# Side-chain substitutions in a nanobody against a DUF4333 domain-containing protein

Target, a DUF4333 domain-containing protein: MTDHKKLRASGMAAALALALGLAACGGEKTDVSKPVEELNTSLKATGVTLDCPKEVDGGAGTDFECTFKGPGGDQKTTLTIKKQGDDLTVDGKDQKQFQTALEKSLGE

Starting binder, a 122-residue nanobody (VHH): QVQLQESGGGLVQAGGSLRLSCAASGNTHLIFVMGWYRQAPGKEREFVAGINLFGSADYADSVKGRFTISRDNAKNTVYLQMNSLKPEDTAVYYCAVSSNLFAFGESDLDYWGQGTQVTVSS

The two are predicted to dock like this:
Amino acid sequence: MTDHKKLRASGMAAALALALGLAACGGEKTDVSKPVEELNTSLKATGVTLDCPKEVDGGAGTDFECTFKGPGGDQKTTLTIKKQGDDLTVDGKDQKQFQTALEKSLGE
Amino acid sequence: QVQLQESGGGLVQAGGSLRLSCAASGNTHLIFVMGWYRQAPGKEREFVAGINLFGSADYADSVKGRFTISRDNAKNTVYLQMNSLKPEDTAVYYCAVSSNLFAFGESDLDYWGQGTQVTVSS
């Protein structure tokens, strides 16, 4: 269906921006050190470390840049803050980019 | 190249439990997803459970609440704890892996094991 337009799917940003997407960005800060530490525990056997800021300006839905550090060299990736109830997590903003950066940092 | 070795299958009575293991060897640093599929006689192979490098898991509806998948990244091994087994769980269970984080659950899997038989008697 999506036809002749670009293959873009922008559902996420469009949905929130329509409501009241201009949330005031000032003031809120999120400590992402714990969810990043959990990712690094999972990565330990790969030989790659994910280097991120400890604190991010913004809440759920805010993107921030991290760096995979590994034998293949540094590779930037973008994570997004997610909250489900009281649970704080971080996920790759773009799953394909996250995977590619991880692969390159491994030096395959 | 990745090689997969399943173990832990066998015969068990309904209501019982089994724990399957699958160890990966070879070029394992790109194994981002590990999972279990099963094939009963005369049926198509179906997804059972999958888990990615970061521990996010998915399950077929028919096994939710009874089966638990886990992995040990240091050993490149995935486990399937199967509780409250039913005769309809009887199948050959295959371990499979992918280098694609998007291959969660119902994906093109790159490498497959040879399978281990699970038989649940009534």

The site was largely helical, mixing the target's hydrophobic L39, L43, F98, L102 and L106 with its polar S42, T46, Q95 and Q99 and acidic E103. A target loop added E108. All three of the nanobody's binding loops (CDRs) reached this surface.

All structures and outcomes here are model predictions, and experiments might show something different. Residues are numbered sequentially along each chain, not by an antibody scheme.

## Step 1: F102->K

The binder's F102, in CDR3, rested against target Q95. Introducing lysine there was predicted to impair binding. The variant could not be placed reliably, but a flexible, charged chain may have been a poor stand-in for a flat aromatic ring.

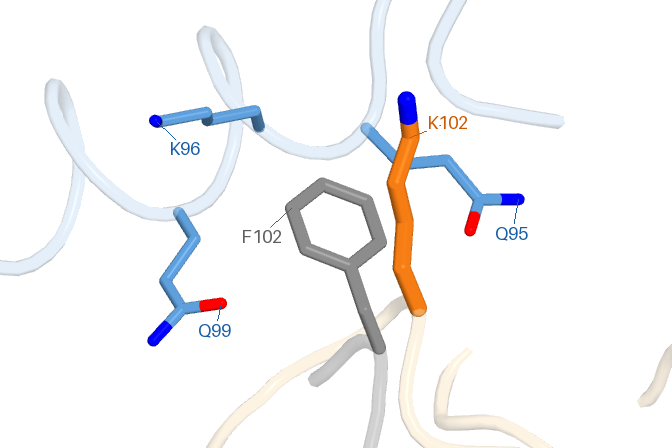
F102->K beside target Q95, K96 and Q99, with the old side chain gray, the new one orange and target residues blue. Only one of the repeated predictions is pictured each time, with dashes for its possible hydrogen bonds; only those that persist from model to model count as bonds in the text.

## Step 2: L53->Y

Tyrosine replaced L53 in CDR2, which touched target T46. Predicted affinity fell sharply from that of the starting design. The new contacts were uncertain, though the larger, rigid ring plausibly fitted badly into a space suited to leucine.

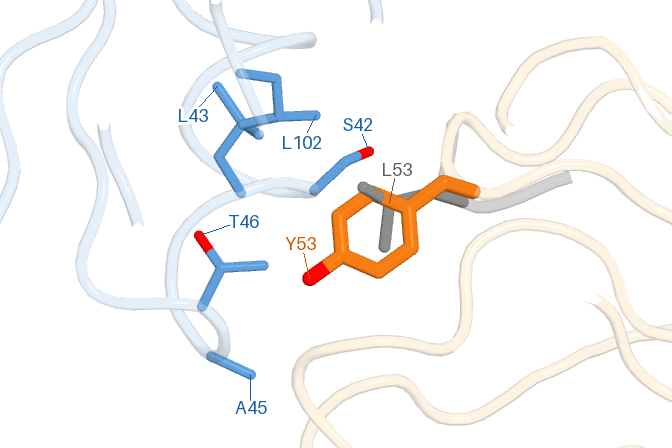
L53->Y laid onto the earlier pose, with target S42, L43, A45, T46 and L102.

## Step 3: N100->Y

N100 in CDR3 only grazed target Q99. Binding was modelled with tyrosine in its place, and the substitution hurt. No dependable pose emerged. Asparagine may have mattered for the shape of the loop, since its neighbors S99 and L101 made backbone hydrogen bonds to target Q99.

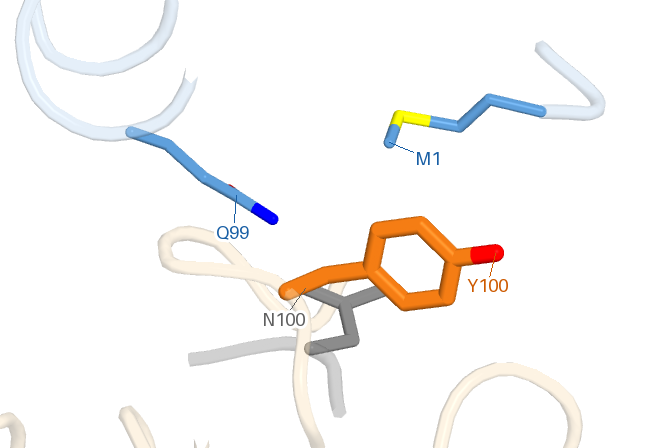
N100->Y with target M1 and Q99.

## Step 4: L30->F

L30 in CDR1 lay against target E108. With phenylalanine there, the nanobody was expected to bind less readily. Its placement was unresolved, but both side chains are hydrophobic, which suggested a problem of size or shape.

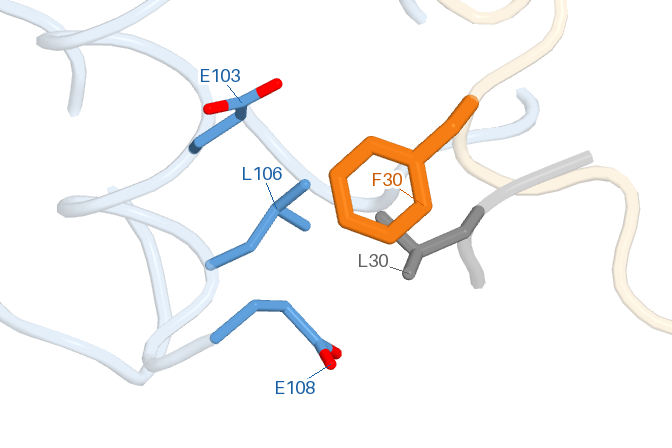
L30->F with target E103, L106 and E108.

## Step 5: N100->K

The binder's N100, at the fringe of target Q99, next became lysine. This substitution impaired predicted binding and left the contacts unclear. Any benefit from a positive charge apparently failed to make up for losing the compact asparagine.

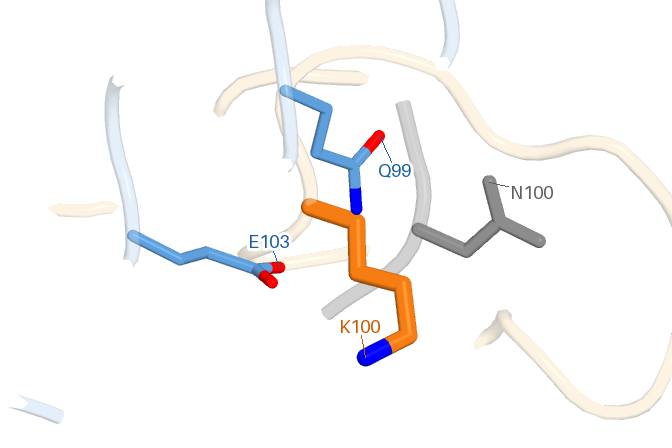
N100->K with target Q99 and E103.

## Step 6: L101->I

Isoleucine replaced L101 in CDR3, which contacted target F98 and Q99 and hydrogen-bonded to the latter through its backbone. Computed affinity weakened, and the pose was uncertain. Isoleucine branches closer to the backbone than leucine does, which could have disturbed either the packing or the hydrogen bond.

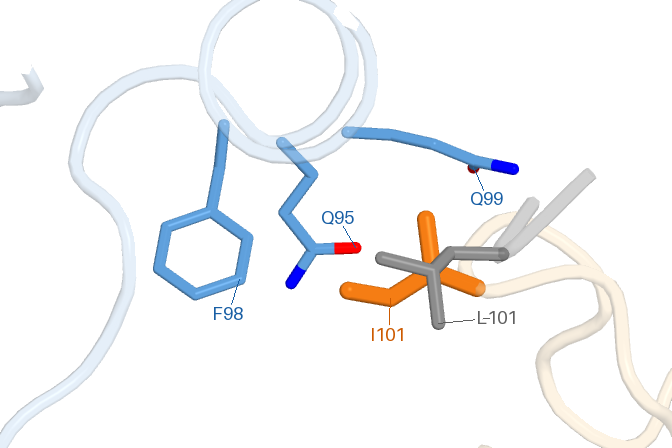
L101->I with target Q95, F98 and Q99.

## Step 7: F54->W

F54 in CDR2 nestled among target L39, S42, L43 and F98. Tryptophan was evaluated there and badly hurt predicted binding. There was no trustworthy structure to inspect, but the double ring probably mismatched the shape of this mostly hydrophobic patch.

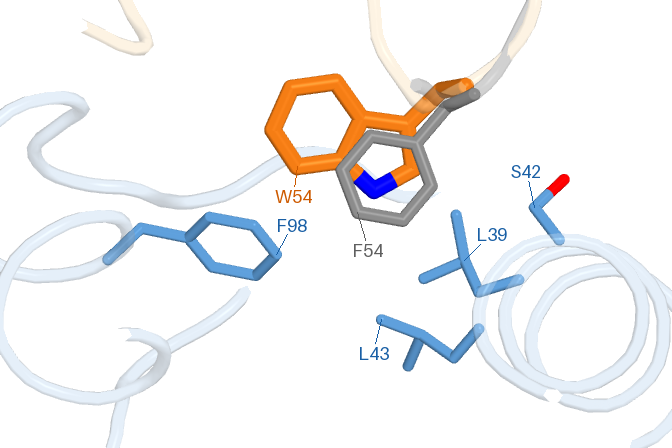
F54->W laid onto the earlier pose, with target L39, S42, L43 and F98.

## Step 8: N100->F

Phenylalanine took the place of the binder's N100, which skimmed target Q99. The variant was predicted to bind less readily and had no settled pose. Since tyrosine and lysine had also lost ground, the position seemed to disfavor larger side chains, whether aromatic or charged.

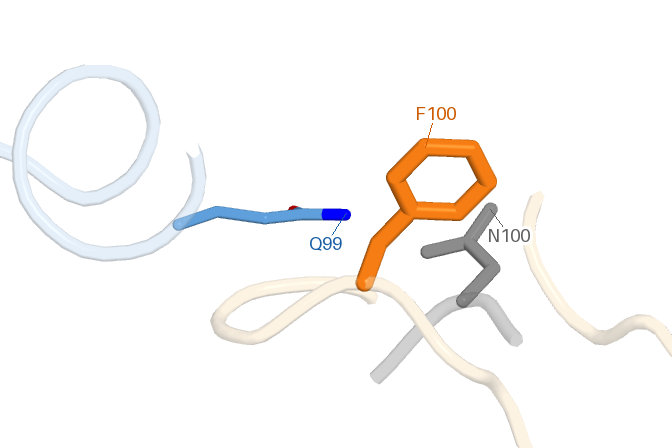
N100->F with target Q99.

## Step 9: F54->M

The binder's F54 ring, set against target L39, S42, L43 and F98, was exchanged for methionine. In the model, this severely impaired binding. The new contacts could not be established, but a flexible hydrophobic chain apparently could not replace the ring's broad face.

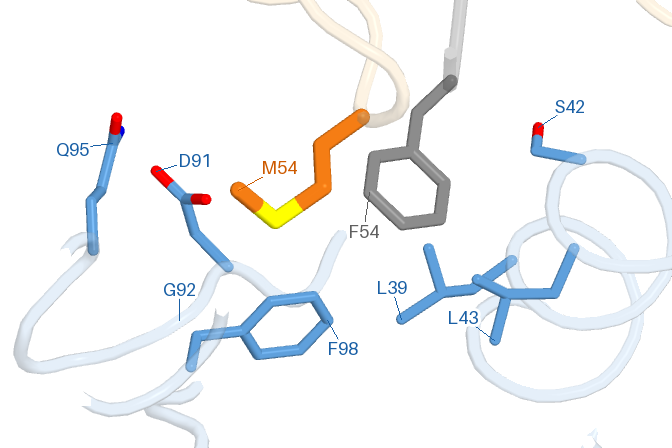
F54->M with target L39, S42, L43, D91, G92, Q95 and F98.

## Step 10: F54->V

Valine was then substituted for the binder's F54, at the same patch around target L43 and F98. Predicted affinity dropped steeply, with no reliable placement. Valine was probably too short to cover the patch. Taken together, the substitutions here pointed to a need for phenylalanine's particular shape. The starting design remained the current lead.

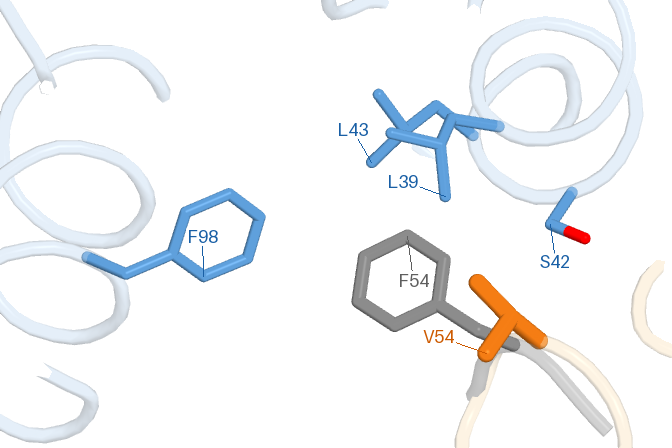
F54->V laid onto the earlier pose, with target L39, S42, L43 and F98.

## Step 11: H29->K

H29 in CDR1 made only glancing contact with target L106 and E108. Binding was computed for lysine at this position, and it helped greatly. The variant became the current lead.

The pose shifted, and K29 packed against both target residues while forming a salt bridge with E108. Lysine reaches farther than histidine and is more consistently positive, which likely turned a marginal contact into a useful charge pair.

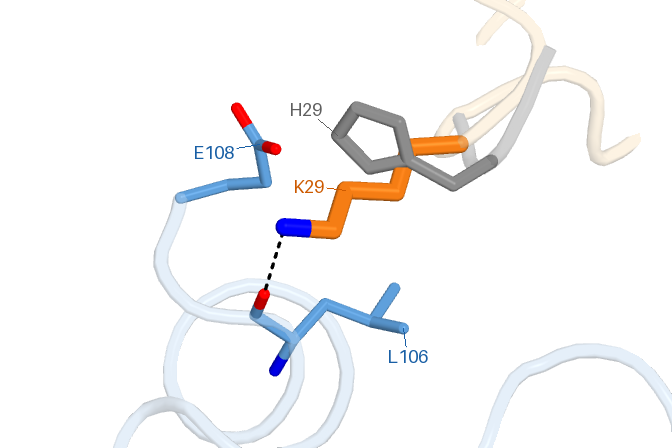
H29->K with target L106 and E108, the old binder laid onto the new pose.

## Step 12: L53->V

With K29 carried forward, the binder's L53, still against target T46, was shortened to valine. The nanobody was now expected to bind far less readily than the current lead. Its pose was doubtful, but large losses with both valine and tyrosine suggested a close fit for leucine.

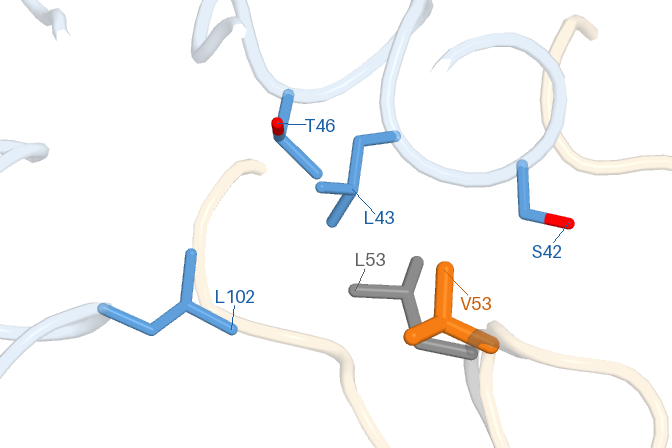
L53->V with target S42, L43, T46 and L102.

## Step 13: F32->N

F32 in CDR1 lay across target Q99, L102, E103 and L106. When introduced there, asparagine greatly impaired predicted binding. No clear arrangement emerged, though a small polar amide presumably could not cover the target's leucines as the ring had.

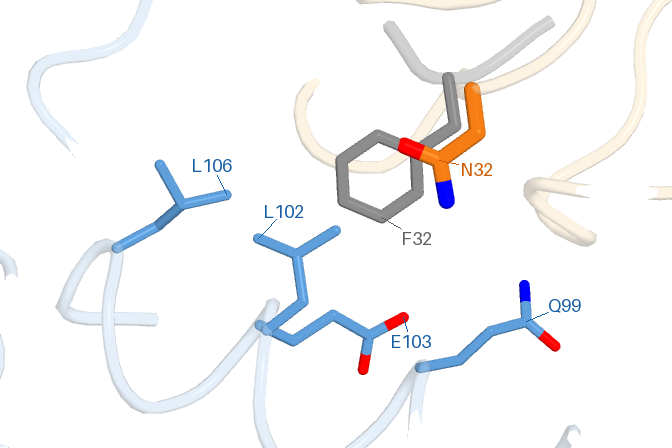
F32->N with target Q99, L102, E103 and L106.

## Step 14: N100->Y

Tyrosine again replaced N100, which brushed target Q99, this time in the binder carrying K29. Modelled affinity was far weaker than the current lead's, and the contacts were undetermined. The CDR1 substitution had apparently not relaxed this position's preference for asparagine.

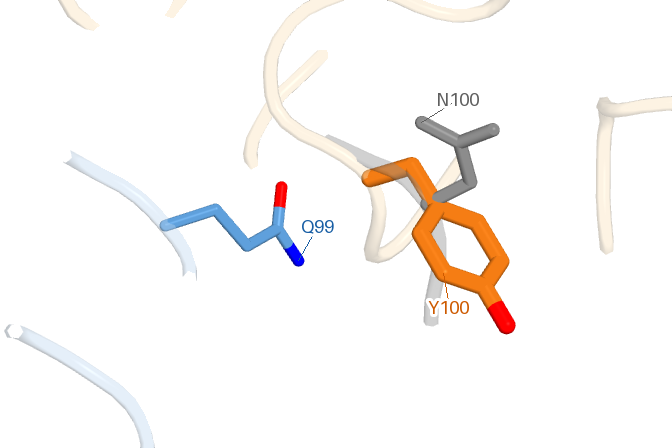
N100->Y with target Q99.

## Step 15: D58->N

D58 in CDR2 had no consistent contact with the target. Its neutral counterpart, asparagine, was evaluated and hurt predicted binding severely. The variant could not be positioned with confidence, and the contacts did not explain the loss.

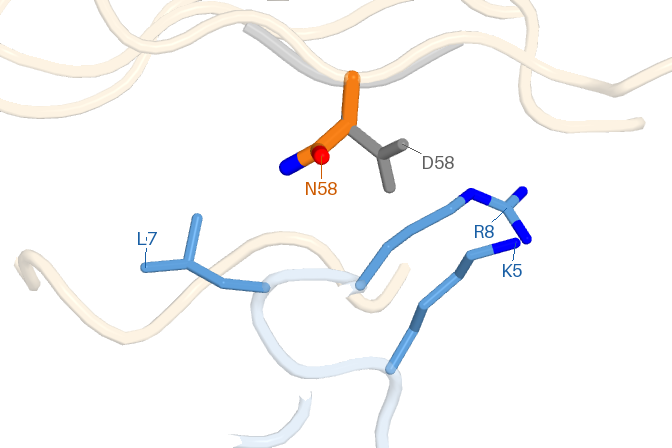
D58->N laid onto the earlier pose, with target K5, L7 and R8.

## Step 16: F104->S

F104 in CDR3 also lacked a steady partner on the target. With serine there, the nanobody was predicted to bind about as before. The pose moved and S104 touched target K6, a contact that seemingly brought no net benefit. The current lead kept F104.

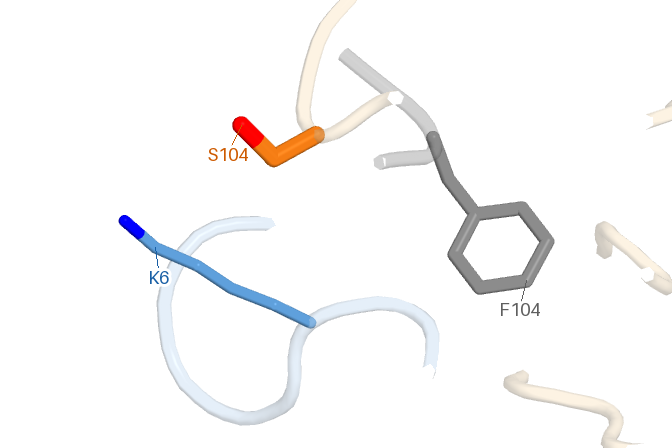
F104->S with target K6, the old binder laid onto the new pose.

## Step 17: F102->Y

In the current lead, F102 contacted target Q95 and F98. Introducing tyrosine improved predicted binding, and the substitution was kept.

The pose shifted, leaving Y102 against target Q95 but no longer F98, while the binder's L101 lost its packing against target Q99. Tyrosine preserves the ring and adds a hydroxyl that may suit polar surroundings, though the contacts alone did not account for the gain.

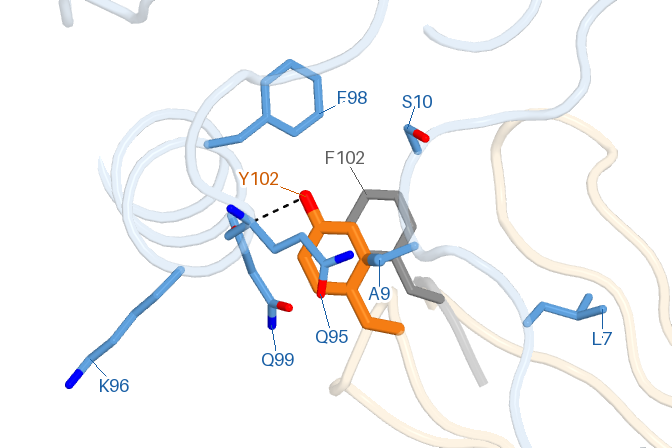
F102->Y with target L7, A9, S10, Q95, K96, F98 and Q99.

## The final design: H29->K and F102->Y

The best design overall: QVQLQESGGGLVQAGGSLRLSCAASGNTKLIFVMGWYRQAPGKEREFVAGINLFGSADYADSVKGRFTISRDNAKNTVYLQMNSLKPEDTAVYYCAVSSNLYAFGESDLDYWGQGTQVTVSS

It was predicted to bind far better than the starting nanobody, and its interface was modelled with confidence. The salt bridge from K29 to target E108 persisted. The binder's L30 now touched target E103 as well as E108, and its S56 rested against target M12.

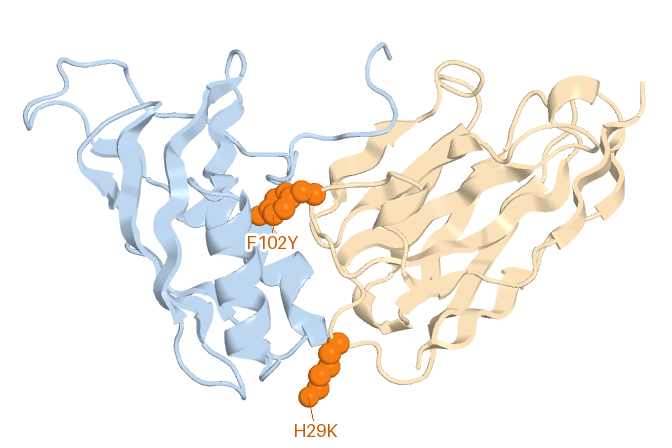
The final complex, with the target pale blue, the binder pale orange and the binder's K29 and Y102 side chains as orange spheres.

## What this target wants from a binder

The predictions favored closely fitted hydrophobic side chains against the target's helices. On the binder, that meant phenylalanine at 54 for target L39, L43 and F98, and another at 32 for target L102 and L106. Leucine was preferred at 53 against target T46, at 101 against target F98, and at 30 beside target E103 and E108.

Polar contacts completed the interface. The predictions favored lysine at binder position 29 to pair with target E108, and an aromatic ring at 102, preferably tyrosine, against target Q95. Backbone hydrogen bonds from the binder's S99 and L101 to target Q99 were present in both the starting and final designs, as was a hydrogen bond from framework N73 to the backbone of target S42.

The predictions argued against resizing or reshaping the binder's hydrophobic contacts at 30, 32, 53, 54 and 101, even by a swap as mild as leucine to isoleucine. They also disfavored enlarging its N100 or replacing its D58 with asparagine, so a residue with little direct contact was not necessarily free to change.